# Nanobody mutations against a MarR-type protein

The target is an HTH marR-type domain-containing protein from Streptomycetaceae.

Target sequence: MNTPVDRSGQHRILSTTASPAVQTAGPGGIFGRLMSITQAHQEVLISLCAQYGLRSCDVDVLALLRRCAEGEGMSPSRLARGVNLTSGGITARIDRLERAGLVVRCQEPRDRRALRVLLTEEGRAMADRLAAETARVQRAALQYVPNQRLRVLDDLLGDLERGIQASQARMGRRA

Starting nanobody, numbered sequentially: EVQLVESGGGLVQAGGSLRLSCVASGILAGLDNMAWYRQPPGNERDWVATINDDSTNYADSVKGRFTVSRDNAKNTLYLQMNSLEPEDTATYYCWDDDFRIWGQGTLVTVSS

Modelled complex:
Amino acid sequence: MNTPVDRSGQHRILSTTASPAVQTAGPGGIFGRLMSITQAHQEVLISLCAQYGLRSCDVDVLALLRRCAEGEGMSPSRLARGVNLTSGGITARIDRLERAGLVVRCQEPRDRRALRVLLTEEGRAMADRLAAETARVQRAALQYVPNQRLRVLDDLLGDLERGIQASQARMGRRA
Amino acid sequence: EVQLVESGGGLVQAGGSLRLSCVASGILAGLDNMAWYRQPPGNERDWVATINDDSTNYADSVKGRFTVSRDNAKNTLYLQMNSLEPEDTATYYCWDDDFRIWGQGTLVTVSS
Repeated sequence: MNTPVDRSGQHRILSTTASPAVQTAGPGGIFGRLMSITQAHQEVLISLCAQYGLRSCDVDVLALLRRCAEGEGMSPSRLARGVNLTSGGITARIDRLERAGLVVRCQEPRDRRALRVLLTEEGRAMADRLAAETARVQRAALQYVPNQRLRVLDDLLGDLERGIQASQARMGRRA
Repeated sequence: EVQLVESGGGLVQAGGSLRLSCVASGILAGLDNMAWYRQPPGNERDWVATINDDSTNYADSVKGRFTVSRDNAKNTLYLQMNSLEPEDTATYYCWDDDFRIWGQGTLVTVSS
């Protein structure tokens, strides 16, 4: 069975100089490891969601709606932005979640042309169940890392995130 | 339970065209992350094309001749195959990457 070819394509062999620092670029560097970890975790999430008969992308919609205040819901366009989709993709997801009884469409109280998507009771229960299962799997993976080092890791990931955001801002200003 | 059923295969002359269909059925059927594969006689299954959200990708051997598309309203994935060559002879399968399931396949035979 062949899988689709997918290449990050982003590799540059770090200088041949004997740097004392951790390799920072290329497939064996920090960013290569982060990509590998993210991909492996995504595969686990896909399998977990499939055990409940759901696509991981549909679970993302349920999770987003679960964060809303009771009865508030979200418009389809706000959902699309929240899960980083175009408008066409979100409609298909809402349609099948509604068929499954996990969401409903309702009119806005003050604008009958505007729609909101809300979780049903079954949708809320499913969102909670999958959140709990996801947390359980993540806790199991994190037990490989001593608690003291987890705090350090979290701090370092925060530093890296800030560095990436600063780099993006600089490229936007110079581009 | 999501199921995939391919159709549209058959015998066609070299240089001809065919359009394959893959109908997804089931309450949670969807076409978000789909692919076409093919299995030539006596060989392994090879990747042909992928469609994800708004992107499409093709194997080099079919690029420019094959086009993948979908109709979400009909839950149908399509593969338009133009300029067919005898080497395109294979059983064609659709694949749902979210549920990791195959259809039953549809046979395409390209005669010279």

All structures here are modelled, so read every effect on binding as a prediction, not a measurement.

## A29P

The binder's A29, in CDR1, hydrogen-bonds through its backbone to target R99. Is the target predicted to be bound less tightly after A29P?

No, more tightly, and this variant becomes the incumbent, the best design so far. Proline only grazes target R96 and R99, and binder I27 loses its contacts. However, the pose shifts, adding backbone hydrogen bonds from binder L28 to target G53 and binder G30 to target R96. The gain probably comes from this repositioning.

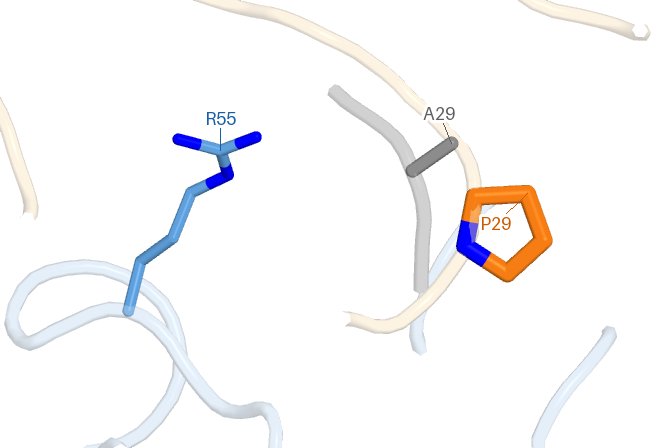
A29P near target R55, with the old side chain gray, the new one orange and target residues blue. Here and below, any dashes link polar atoms that lie close in one sampled model; some don't hold up in repeat predictions, and the text doesn't count them.

## G30L

The backbone of binder G30, in CDR1, hydrogen-bonds to target R55 and R96. Would you agree that G30L should bind better than the incumbent?

Disagree; it is predicted to bind far worse, with no reliable placement on the target. The loop may need glycine's small size or unusual backbone angles.

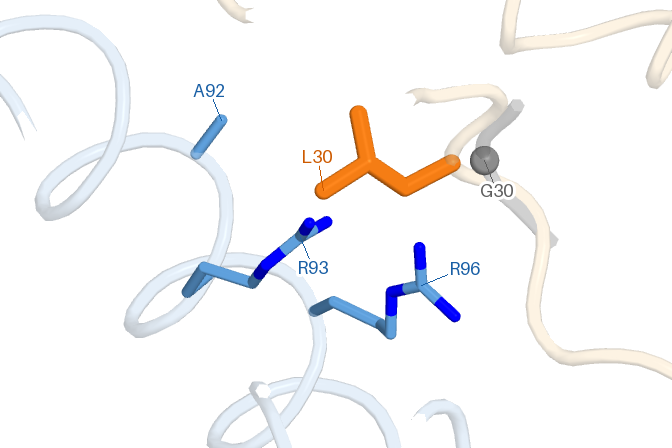
G30L with target A92, R93 and R96.

## F99Y

Binder F99, in CDR3, rests against target A50, L54 and R55. Does F99Y improve predicted binding?

No, it makes it much worse, and the complex becomes uncertain. Tyrosine adds only a hydroxyl, which suggests that this patch prefers a wholly nonpolar ring.

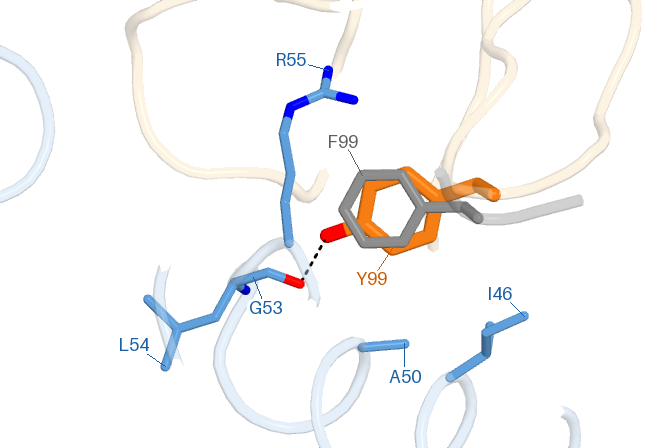
F99Y with target I46, A50, G53, L54 and R55.

## G30D

G30D puts an acid where the binder's backbone bonds to target R55 and R96. What's the verdict?

Unfavourable, with far weaker predicted binding and no dependable pose. Nearby arginines apparently cannot compensate for losing glycine.

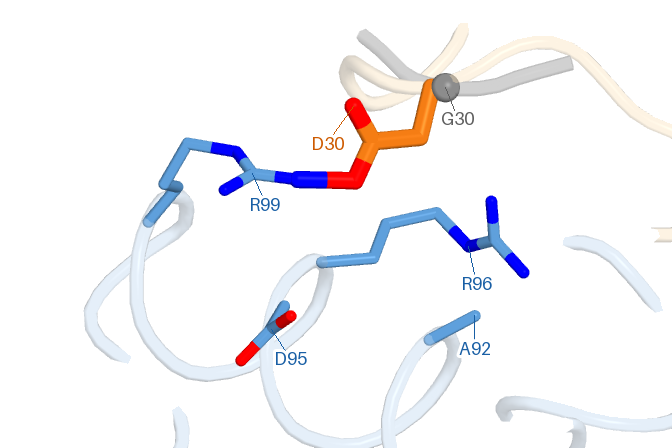
G30D with target A92, D95, R96 and R99.

## D32E

Binder D32, in CDR1, forms salt bridges with target R55, R93 and R96. How does the D32E variant compare with the incumbent?

It is expected to bind more weakly. Glutamate keeps the bridges to R93 and R96 but leaves R55, while binder V2 meets target A50. The longer side chain may fit less well beside R55.

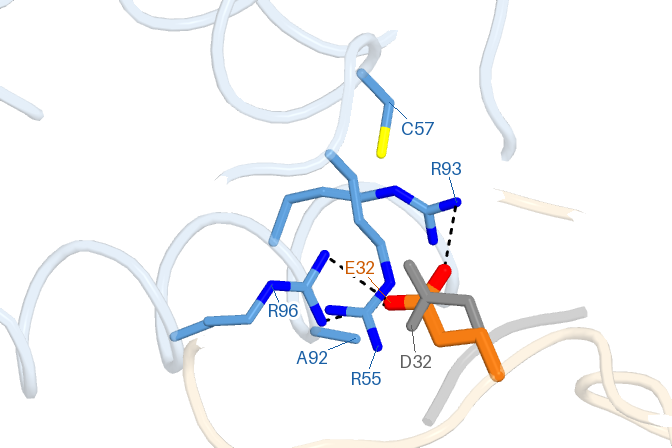
D32E with target R55, C57, A92, R93 and R96.

## D32S

D32S replaces the same salt-bridging aspartate with a small, neutral residue. Will modelled binding be less tight?

No, tighter, and this variant is the new incumbent. Serine gives up the bridges but still lies against target R55. Binder L28 and G30 lose contacts with target R96, and binder D53 loses its bridge to target R93. In exchange, binder F99 reaches target G53 and binder R100 pairs with target E43. Perhaps the acid cost more to shed its water than its bridges repaid.

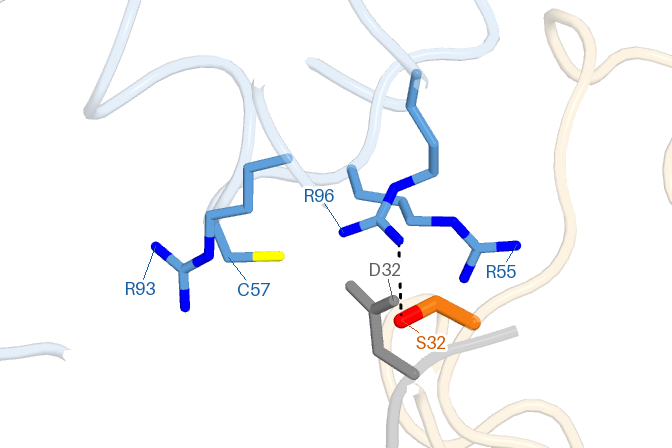
D32S with target R55, C57, R93 and R96.

## G26S

Binder G26, in CDR1, only brushes target A50 and G53. Is it fair to claim that G26S beats the incumbent?

No; predicted binding is far worse, without a credible pose. Such faint contacts do not explain the loss, though glycine may help shape the loop.

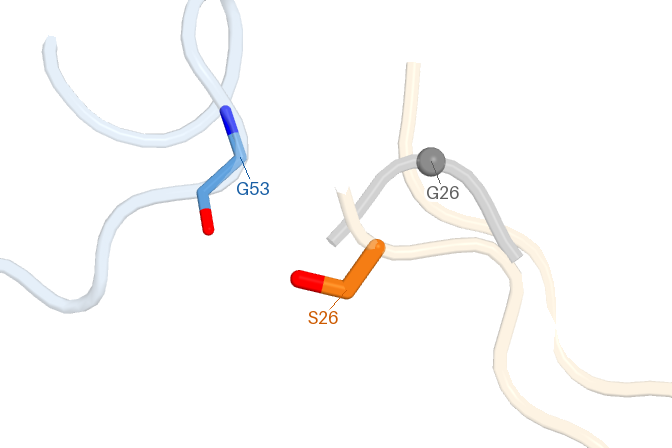
G26S laid onto the earlier design's pose, beside target G53.

## D96R and F99I

In CDR3, binder D96 forms a salt bridge with target R55, and binder F99 covers target A50, G53, L54 and R55. Do D96R and F99I together improve predicted binding?

No, they make it worse. The nanobody sits differently, with isoleucine against target M74 and the new arginine near the like charge of target R67. Either mutation could have unseated CDR3.

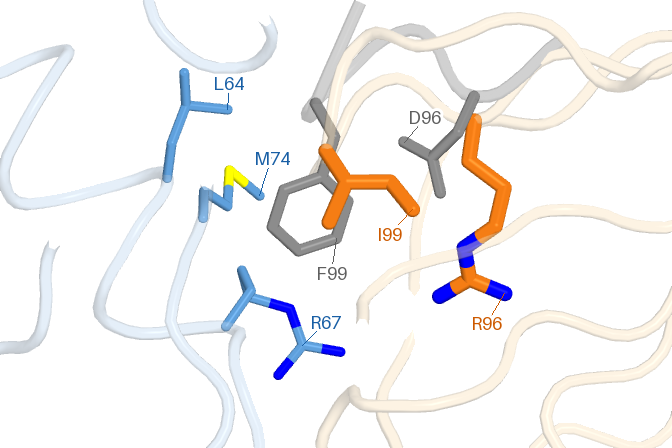
D96R and F99I with target L64, R67 and M74, the old binder laid onto the new pose.

## P29G and D54S

Binder P29 grazes target R96 and R99, while binder D54, in CDR2, skims target G88. What's the verdict on P29G with D54S?

Favourable: predicted binding improves, and the incumbent takes both mutations. G29 restores the backbone hydrogen bond to target R99, while S54 makes no lasting contact. Binder L28 now leans on target G53, and binder S32 on target R96. Glycine may let CDR1 settle closer, but neither mutation can be credited alone.

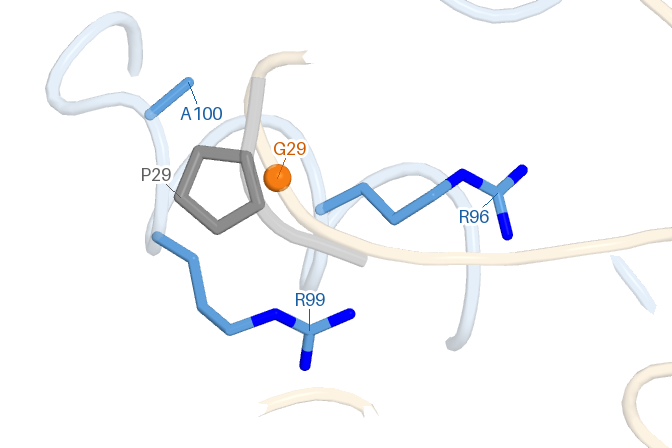
P29G with target R96, R99 and A100.

## G26L and F99Y

Binder G26 lightly touches target G53, and binder F99 lies across target A50 and G53 to R55. How does a variant with G26L and F99Y compare with the incumbent?

It is predicted to bind far more weakly. Leucine gains no contact, while tyrosine hydrogen-bonds to the backbone of target G53 and L54. These contacts do not explain the drop, but both positions have already proved sensitive.

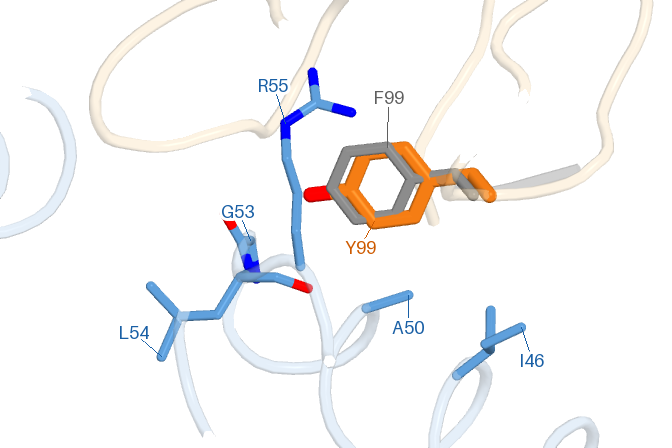
F99Y with target I46, A50, G53, L54 and R55.

## G30E and R100Y

Binder G30 bonds through its backbone to target R55, and binder R100, in CDR3, rests on target I46. Is binding expected to loosen after G30E and R100Y?

Yes, greatly, and no trustworthy pose emerges. Losing G30 could suffice, so the effect of tyrosine remains unknown.

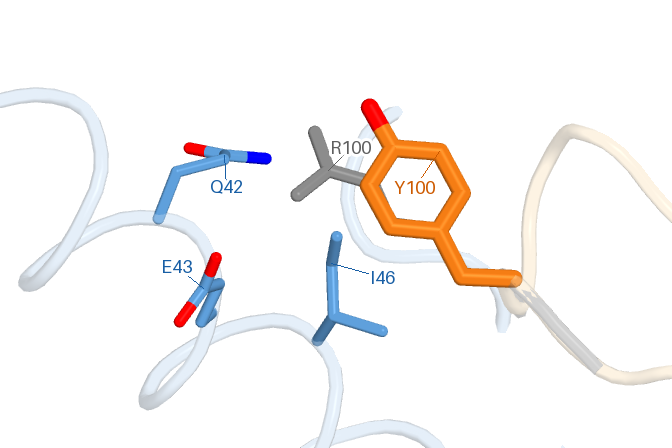
R100Y laid onto the earlier design's pose, with target Q42, E43 and I46.

## L28P and D98P

Binder L28 sits against target G53 and L54, bonding backbone to backbone with G53. Binder D98, in CDR3, forms a salt bridge with target R55. Would you agree that L28P with D98P should outdo the incumbent?

Disagree; predicted binding is much worse, and the placement is unreliable. Proline lacks both a backbone NH and a charge, and it restricts loop shape, so either mutation could be responsible.

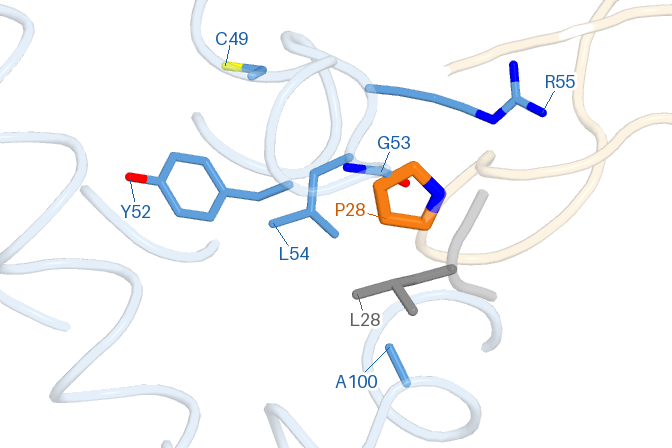
L28P laid onto the earlier design's pose, with target C49, Y52, G53, L54, R55 and A100.

## S32D

Binder S32 now lies against target R55 and R96, hydrogen-bonding to the latter. Does S32D improve predicted binding?

No, it makes it far worse. Aspartate forms a salt bridge with target R96, but binder D53 loses its own bridge to that arginine and its contact with target A92. Binder D96 also loses its bridge to target R55. The added acid seems to compete with better-placed ones.

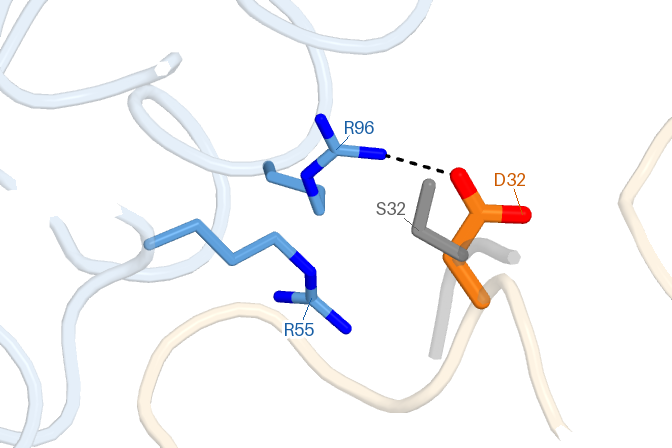
S32D with target R55 and R96.

## G30D beside G29

Binder G30 still bonds to target R55, but now follows another glycine. What's the verdict on G30D in this setting?

Unfavourable, with much weaker predicted binding. Aspartate keeps that bond and adds a salt bridge to target R99, but binder G29 loses its backbone bond to the same arginine. Again, glycine's fit appears to matter more than charge pairing.

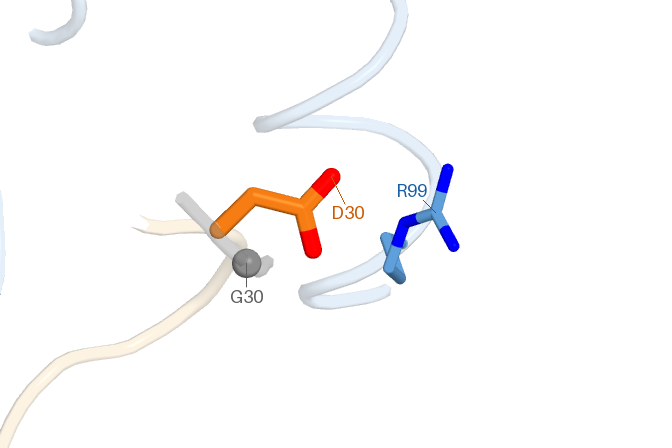
G30D with target R99.

## G29A and S32A

Binder G29 hydrogen-bonds through its backbone to target R99, and binder S32 through its hydroxyl, presumably, to target R96. How does a variant with G29A and S32A compare with the incumbent?

It is expected to bind far more weakly. A29 keeps the R99 bond and touches target R96, while A32 stays against target R55 and R96 without a hydrogen bond. The missing hydroxyl, a less flexible loop or both may be the cause.

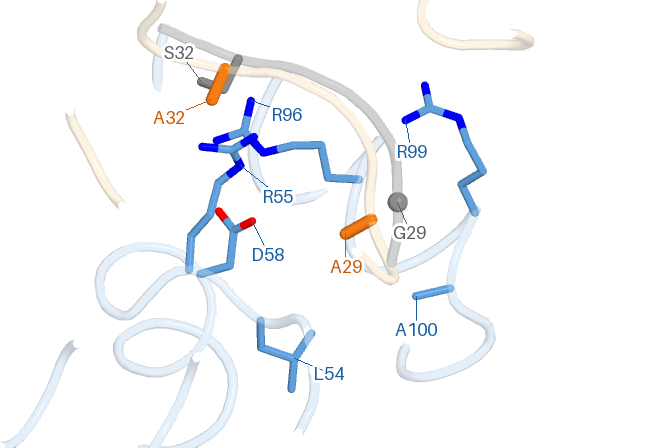
G29A and S32A with target L54, R55, D58, R96, R99 and A100.

## What this target wants from a binder

The best design carries A29G, D32S and D54S. It has a confidently modelled interface and is predicted to bind far better than the starting nanobody.

Final sequence: EVQLVESGGGLVQAGGSLRLSCVASGILGGLSNMAWYRQPPGNERDWVATINDSSTNYADSVKGRFTVSRDNAKNTLYLQMNSLEPEDTATYYCWDDDFRIWGQGTLVTVSS

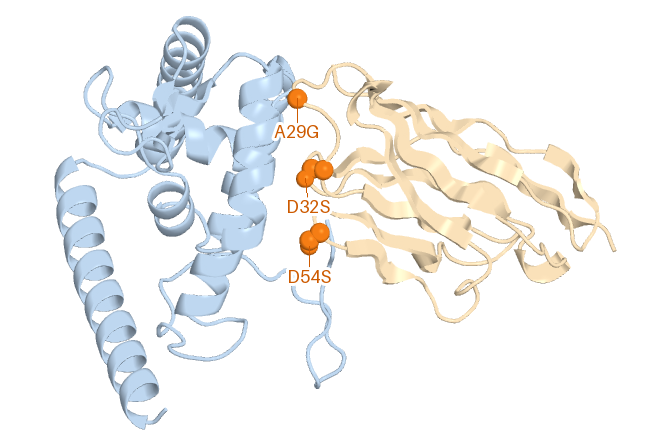
The final complex, with the target pale blue, the binder pale orange and side chains that differ from the start as orange spheres.

The predictions favour a CDR1 that binds largely through its backbone: binder L28 to target G53, G29 to target R99 and G30 to target R55. They favour glycine at binder positions 26 and 30 and a small, neutral serine at 32. G29 and S54 are supported only as a pair.

In CDR3, they favour the nonpolar ring of F99 over target A50 and the G53 to R55 loop. The best design also keeps binder R100 against target I46, the acids D96 and D98 at target R55, and CDR2's D53 at target R96, though no variant tests these singly.

The predictions argue against replacing G26 or G30, adding a hydroxyl to F99, or putting acids at 30 or 32. Although this surface is rich in arginine, an extra salt bridge can displace contacts that appear to be worth more.